# Nanobody mutations against a CENP-V/GFA domain-containing protein

The starting design is a 119-residue nanobody (VHH) modelled against a CENP-V/GFA domain-containing protein from Pseudomonadota, possibly just one domain of it. All structures and outcomes here are computed, with no affinity measured.

Target: MSDIYQGSCLCTAVRYELQTAPKAVSHCHCSQCRKGHGALFATYGSVPRGALRILEGADYLTEYPSSESVLRAFCARCGSSLFWSRSQGEFADWISVALATLDTPFTPQKHKHIHLDSAVHGYPHT

Starting nanobody: QVQLVESGGGLVQAGGTLKLSCAASGSDTDDLLMAWYRQAPGKQRELVASIDFFDSTYYADSVKGRFTISKDNAENTLYLRMNSLKPEDTAVYYCKASDELVEDLGEYWGQGTQVTVSS

This is the structural model for those sequences.
């Protein structure tokens, strides 16, 4: 049976649903992820684009092109970072979700830290 | 670390069949997006077929209907069954796996296996 996962931005104007469990979970420490979230790292999991449904607030979703092919979606009302995706290439049919915005409990069985060479020094993250 | 080892290549006459294997270690195949690529001499590496975390498959037009990608998660192995082989299929075939889709760090490649199709 497939599980359904719901999430939302801080102000709850944007609400979304994942029709499958997120896969390929990573904690990204690159400078763009840190600045984009105002955080030491950002945690993402990925689903096929067709498995993501925006239940409410699509008009508040704003995309920022943070690099040539990378789009970062956030709520224009409250600023919550919600999605990461590529506009072209091999993974363009996938979308990555900021897992901290999930409201449904989700515990990934596997996850890893990436871009640790760009991590903020002095914070343990094991 | 994910490691990938291909096998099953060789010389075959046109119209023949080969089955390539890619043994994975360091991660379970049901946690990997996996693909076969090929590179003929003097050409760029090209995608042949892929299979995602949910077993959804993709095939390049040049091989659709002739090749079948599959995986066996119990054996942690990816396969490519190649039927009706043509001289144009001659290439080194590479197994590729991806274990994350955010940024470029989650990509792993095998060393390749030679497939040669004679007329």
């Amino acid at each position: 049976m497939s599980d359904i996962y719901q999430g939302s931005c801080l102000c709850t104007a944007v609400r979304y649903e994942l029709q499958t469990a997120p896969k390929a979970v990573s904690h990204c420490h690159c400078s763009q992820c840190r600045k984009g979230h105002g955080a030491l790292f950002a945690t993402y999991g990925s689903v096929p684009r067709g498995a993501l449904r925006i239940l409410e607030g699509a008009d508040y979703l704003t995309e920022y092109p943070s690099s040539e092919s990378v789009l970062r979606a956030f709520c224009a009302r409250c600023g919550s970072s919600l999605f990461w995706s590529r506009s072209q290439g091999e993974f363009a049919d996938w979308i990555s979700v900021a897992l901290a915005t999930l409201d449904t409990p989700f515990t990934p069985q596997k996850h890893k830290h990436i871009h640790l060479d760009s991590a903020v020094h002095g914070y343990p993250h094991t | 670390q994910v490691q990938l080892v291909e096998s099953g290549g060789g010389l075959v006459q046109a119209g023949g069949t080969l089955k390539l294997s890619c043994a994975a270690s360091g991660s379970d195949t049901d946690d990997l997006l996996m693909a076969w690529y090929r590179q003929a001499p003097g050409k760029q590496r090209e995608l042949v077929a892929s299979i995602d975390f949910f077993d959804s498959t993709y095939y390049a037009d040049s091989v659709k209907g002739r090749f079948t990608i599959s995986k066996d998660n119990a054996e942690n192995t990816l396969y490519l069954r190649m039927n009706s082989l043509k001289p144009e299929d001659t290439a080194v075939y590479y197994c590729k796996a991806s274990d994350e889709l955010v940024e470029d760090l989650g990509e792993y490649w095998g060393q390749g296996t030679q497939v040669t199709v004679s007329s």

Numbering runs sequentially along each chain, not by an antibody scheme. The nanobody's CDR2 rests against target Lys23 and Trp94, CDR1 reaches target Phe91 and Lys110, and CDR3 stretches across the target's strands to His115. Framework Tyr37 hydrogen-bonds to target Glu90. Each candidate mutates the nanobody and is compared with the parent sequence, the best design so far.

## p.Ser27Asp

Ser27 in CDR1 only grazes target Lys110. With aspartate here, the candidate is predicted to bind worse and has no reliable pose. An acid near a lysine looks attractive, but the nanobody's Asp28 and Asp31 already pair with that lysine, so more charge may be redundant.

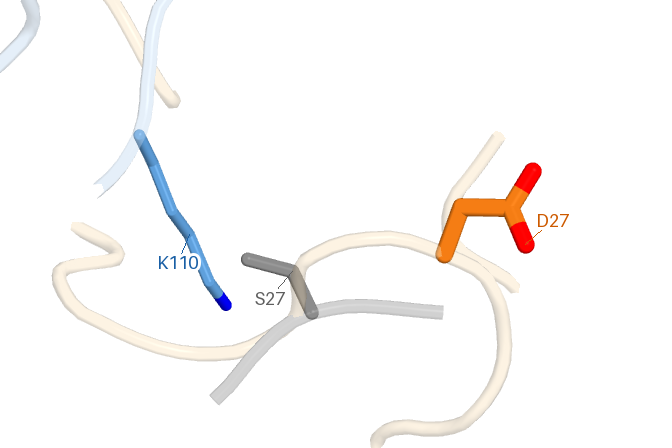
The p.Ser27Asp variant is laid onto the parent's pose near target Lys110, with the old side chain gray, the new one orange and target residues blue. Throughout, dashed lines are the polar contacts of just the one model drawn; the description keeps to bonds found in a majority of the models.

## p.Leu32Tyr

Leu32 in CDR1 makes no consistent contact with the target. The tyrosine candidate comes out ahead in the prediction and becomes the parent sequence. Tyr32 has no steady partner either, so the benefit is probably indirect. The nanobody's Tyr37 now also leans on target Glu90 and its Val102 backbone hydrogen-bonds to target Arg86, while its Asp28 loses target Lys110.

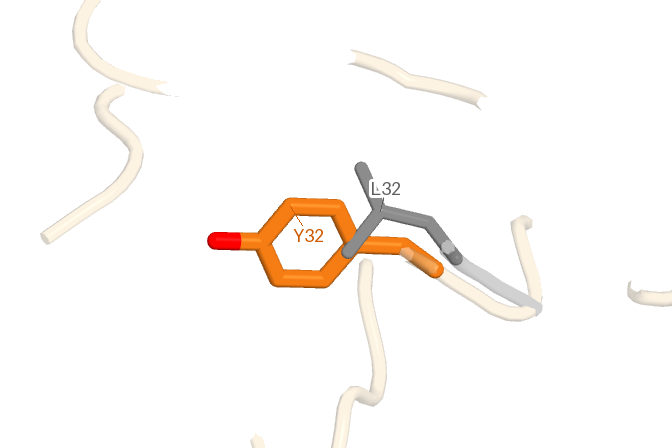
The p.Leu32Tyr site has no target residue close enough to draw.

## p.Asp52Trp and p.Asp99Glu

Asp52 in CDR2 lies against target Trp94, and Asp99 in CDR3 forms a salt bridge with target Lys112. Together these mutations are predicted to be harmful. The pose shifts: Trp52 meets target Phe91 and Trp94, but Glu99 lacks the salt bridge. The bulky ring may displace the nanobody, though neither mutation can be blamed alone.

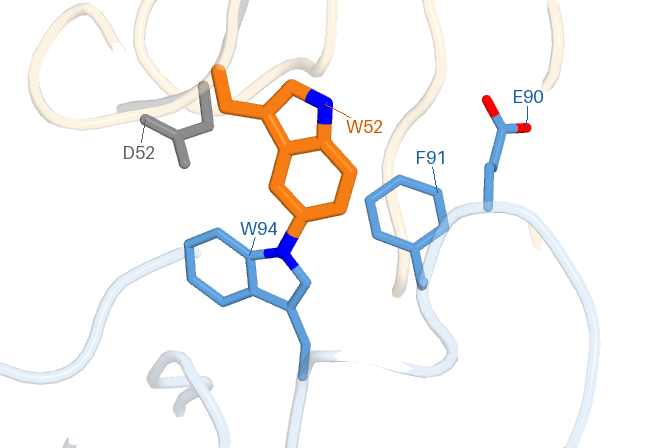
The p.Asp52Trp site appears with target Glu90, Phe91 and Trp94.

## p.Val102Trp

Val102 in CDR3 nestles against target Tyr44 and Trp84, with its backbone bonded to target Arg86. Tryptophan is predicted to bind far worse, and no dependable pose emerges. The space beside these aromatic residues is probably too small for an indole ring.

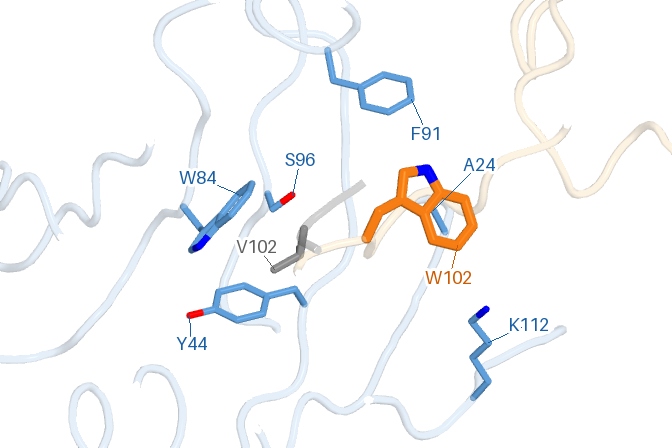
The p.Val102Trp variant is overlaid on the parent's pose, among target residues including Tyr44, Trp84 and Phe91.

## p.Phe54Arg

Phe54 in CDR2 covers target Thr20, Lys23, Pro48 and Trp94. The arginine candidate comes out far behind in the prediction, without a trustworthy pose. It likely suffers both from losing a flat hydrophobic face and from bringing positive charge near the target lysine.

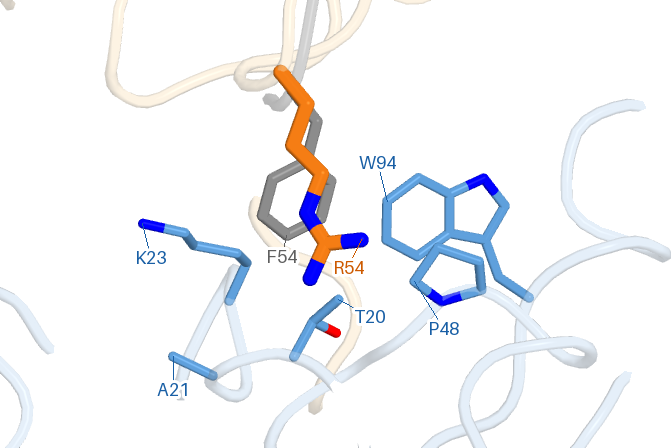
The p.Phe54Arg variant is placed on the parent's pose beside target Thr20, Lys23, Pro48 and Trp94.

## p.Phe54Leu

Leucine now replaces the same ring, on the same target patch. This candidate is predicted to bind worse. Of the former partners, Leu54 keeps only target Pro48. Taken with the arginine result, this suggests that the patch needs a broad ring as well as hydrophobicity.

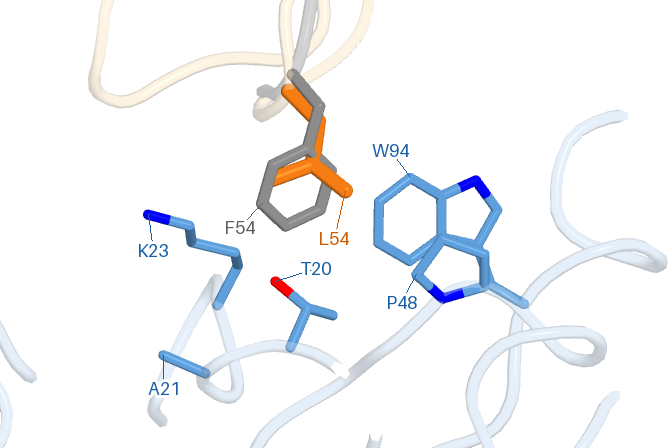
The p.Phe54Leu site is shown with target Thr20, Lys23, Pro48 and Trp94.

## p.Gly106Asp

Gly106 in CDR3 just brushes target Lys112. Aspartate is predicted to be very harmful, and the model cannot place the nanobody with confidence. Glycine may allow a backbone turn or close approach that a side chain obstructs, even one of complementary charge.

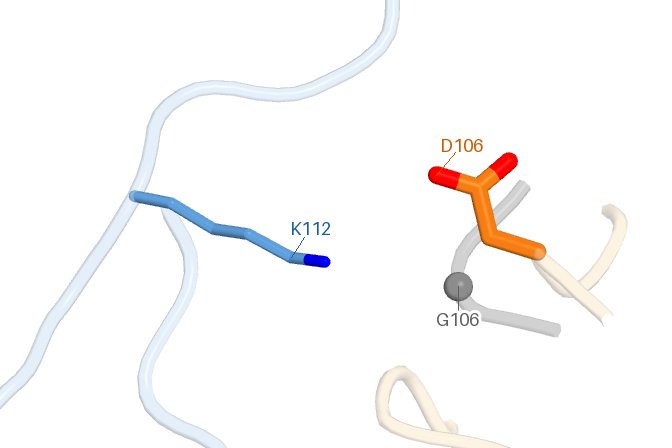
The p.Gly106Asp site is drawn with target Lys112.

## p.Glu100Thr and p.Glu103Ser

In CDR3, Glu100 rests on target Lys112 and Ile114, and Glu103 on target Ile114 and His115. The double mutant is predicted to bind better and becomes the parent sequence. Thr100 hydrogen-bonds to target Ser26 and Ser103 to target His115, although the nanobody's Val102 and Asp104 lose their bonds to target Arg86. Short hydroxyl side chains may fit this surface better than long acids, but their separate contributions are unknown.

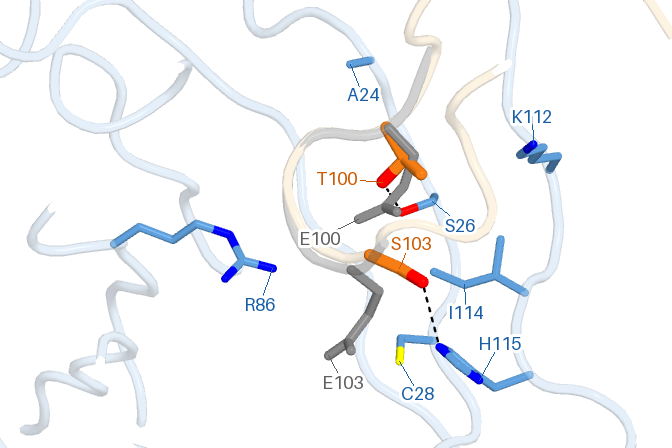
Mutations p.Glu100Thr and p.Glu103Ser appear with target residues including Ser26, Lys112, Ile114 and His115.

## p.Asp52Asn

Asp52, against target Trp94, is exchanged for its neutral amide counterpart. The candidate comes out far behind in the prediction. Asn52 still touches the same tryptophan, so the contacts do not explain the drop. The negative charge may matter, as the tryptophan substitution here also removes it.

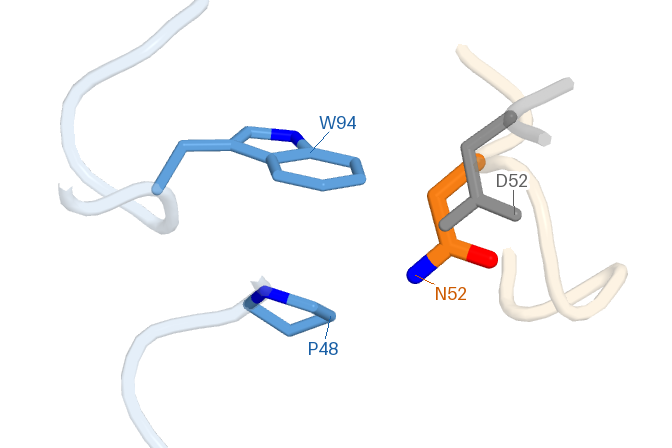
The p.Asp52Asn site is shown beside target Pro48 and Trp94.

## p.Phe53Glu and p.Asp99Tyr

Phe53 in CDR2 sits against target Lys23, Ala24 and Trp94, while Asp99 pairs with target Lys112. This combination is predicted to bind much worse. In a shifted pose, Glu53 leaves target Trp94 and takes over the salt bridge to target Lys112, and Tyr99 lies along target Lys112 and Ile114. The new contacts apparently cannot replace the original arrangement, though either mutation could be responsible.

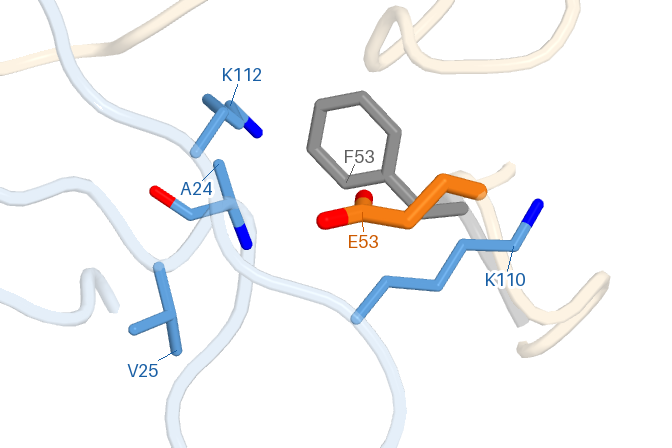
The p.Phe53Glu site is shown with target Ala24, Val25, Lys110 and Lys112, with the parent laid onto the new pose.

## p.Leu101Pro

Leu101 in CDR3 contacts target Ser46, Phe91 and Trp94. Proline is predicted to be harmful. It gains a backbone hydrogen bond to target Arg86 but no longer reaches target Trp94, which the nanobody's Leu33 also loses. Leucine's longer hydrophobic reach probably matters more than the added bond.

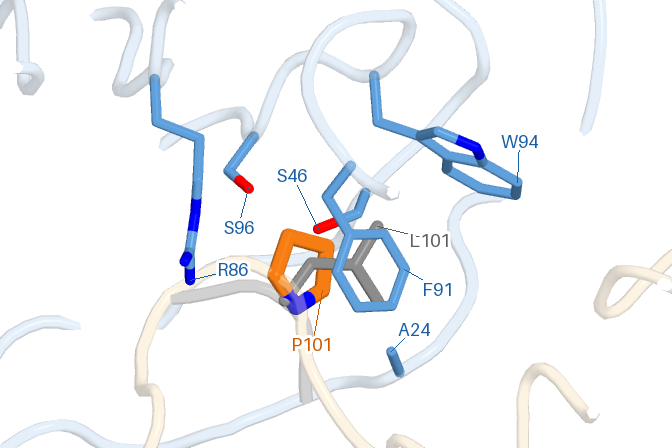
The p.Leu101Pro site appears with target residues including Ser46, Arg86, Phe91 and Trp94.

## p.Leu105Thr

Leu105 in CDR3 leans on target His115. Threonine is predicted to be helpful, and the candidate becomes the parent sequence. Thr105 only skims target Lys112, Ile114 and His115, but the nanobody's Thr100 now meets target Ile114 and its Asp104 regains target Arg86. A polar residue here may let the loop settle more comfortably.

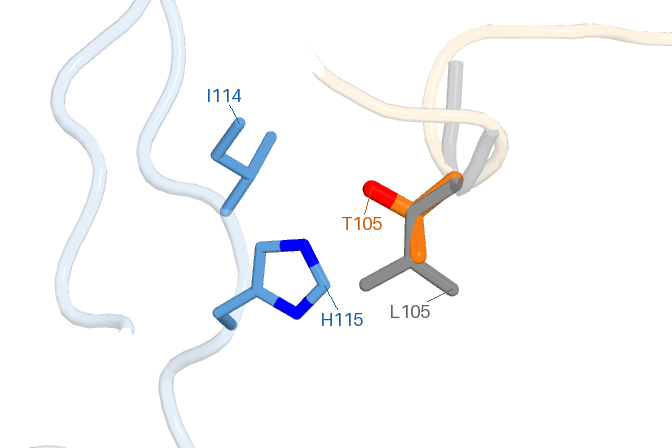
The p.Leu105Thr site is drawn with target Ile114 and His115.

## p.Thr105Glu

The lightly engaged Thr105, near target Lys112, Ile114 and His115, changes to glutamate. The candidate comes out ahead in the prediction and is the new parent sequence. Glu105 lies against target Ile114 and hydrogen-bonds to both the side chain and backbone of target His115, while its own backbone bonds to target Lys112. These gains seem to outweigh the like charge of nearby target Asp117 and the loss of the nanobody's Asp104 salt bridge.

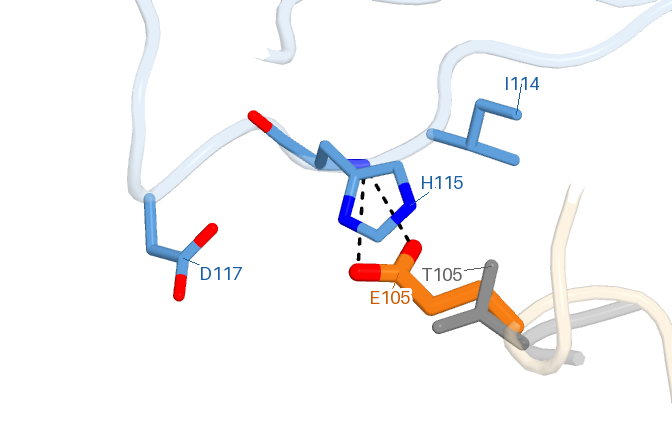
The p.Thr105Glu site appears with target Ile114, His115 and Asp117.

## p.Asp99Glu and p.Val102Leu

Asp99 pairs with target Lys112, and Val102 rests against target Tyr44 and Trp84. With both lengthened, the nanobody is predicted to bind worse. The old contacts persist, and Leu102 adds target Ile114 and Arg86. However, the nanobody's Leu101 loses target Ser46 and its Glu105 loses the backbone bond to target Lys112. Extra length at either position may nudge CDR3 out of place.

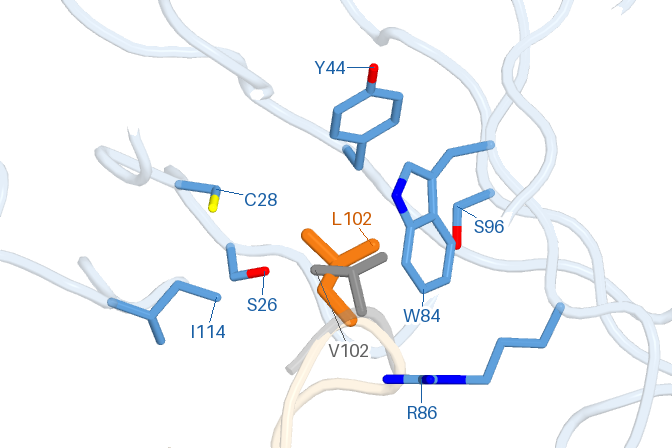
The p.Val102Leu site is shown among target residues including Tyr44, Trp84, Arg86 and Ile114.

## p.Leu33Phe and p.Gly106Thr

Leu33 in CDR1 touches target Phe91 and Trp94, and Gly106 sits just by target Lys112. The pair is predicted to be very harmful. Phe33 trades target Trp94 for Glu90, and Thr106 presses against target Lys112 as the nanobody's Glu105 loses its backbone bond there. This fits a need for glycine at 106, although the new ring may contribute too.

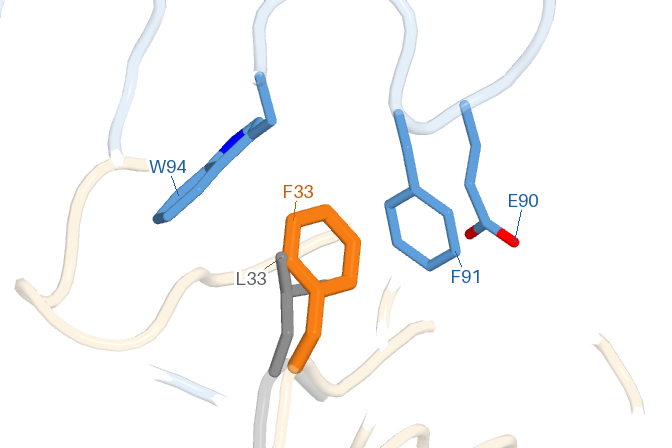
The p.Leu33Phe site is drawn with target Glu90, Phe91 and Trp94.

## p.Ser98Val

Ser98 in CDR3 makes only glancing contact with target Phe91. Valine comes out behind in the prediction. It sits more firmly on that ring, but the nanobody's Leu33 loses target Trp94 and its Glu107 approaches the similarly charged target Glu90. The branched side chain probably disturbs its neighbours more than it helps.

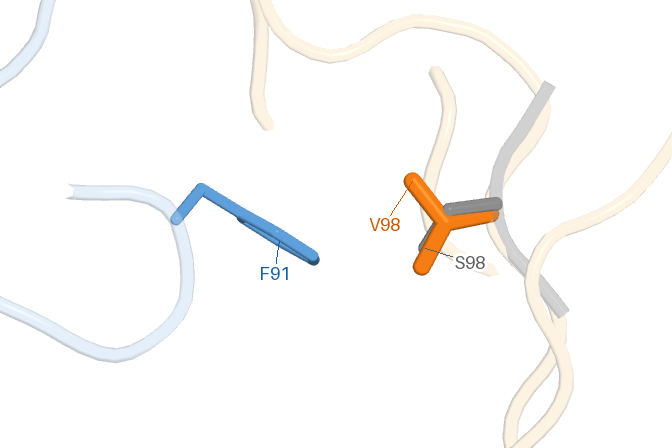
The p.Ser98Val site appears beside target Phe91.

## The final design

The best design carries p.Leu32Tyr, p.Glu100Thr, p.Glu103Ser and p.Leu105Glu. It is predicted to bind far better than the starting nanobody, with a confidently modelled interface.

Final nanobody: QVQLVESGGGLVQAGGTLKLSCAASGSDTDDYLMAWYRQAPGKQRELVASIDFFDSTYYADSVKGRFTISKDNAENTLYLRMNSLKPEDTAVYYCKASDTLVSDEGEYWGQGTQVTVSS

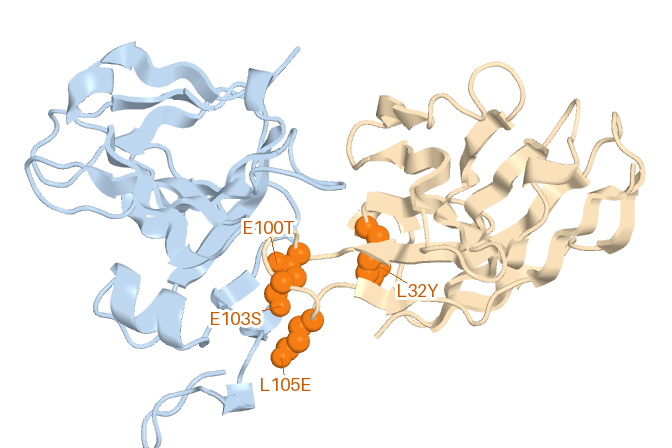
The whole final complex shows the target in pale blue, the nanobody in pale orange and side chains that differ from the start as orange spheres.

## What this target wants

The predictions favor hydrophobic cover around target Phe91 and Trp94, supplied by the nanobody's Leu33, Phe53, Phe54 and Leu101, with Asp52 kept alongside. They also favor a compact Val102 against target Tyr44 and Trp84.

Around this core, the modelled nanobody pairs Asp31 with target Lys110, Asp99 with target Lys112, and Lys96 with target Glu90. Toward target Ser26 and His115, the predictions prefer hydrogen-bonding side chains: Thr100 and Ser103 as a pair, and Glu105. Tyr32 appears to help indirectly.

On the nanobody, the predictions argue against extra bulk at 98 or 102, replacing Gly106, neutralising Asp52, shortening Leu101, losing the ring at 54, or adding an acid merely because a target lysine is near. A new contact is seldom favored when it loosens the hold on target Trp94.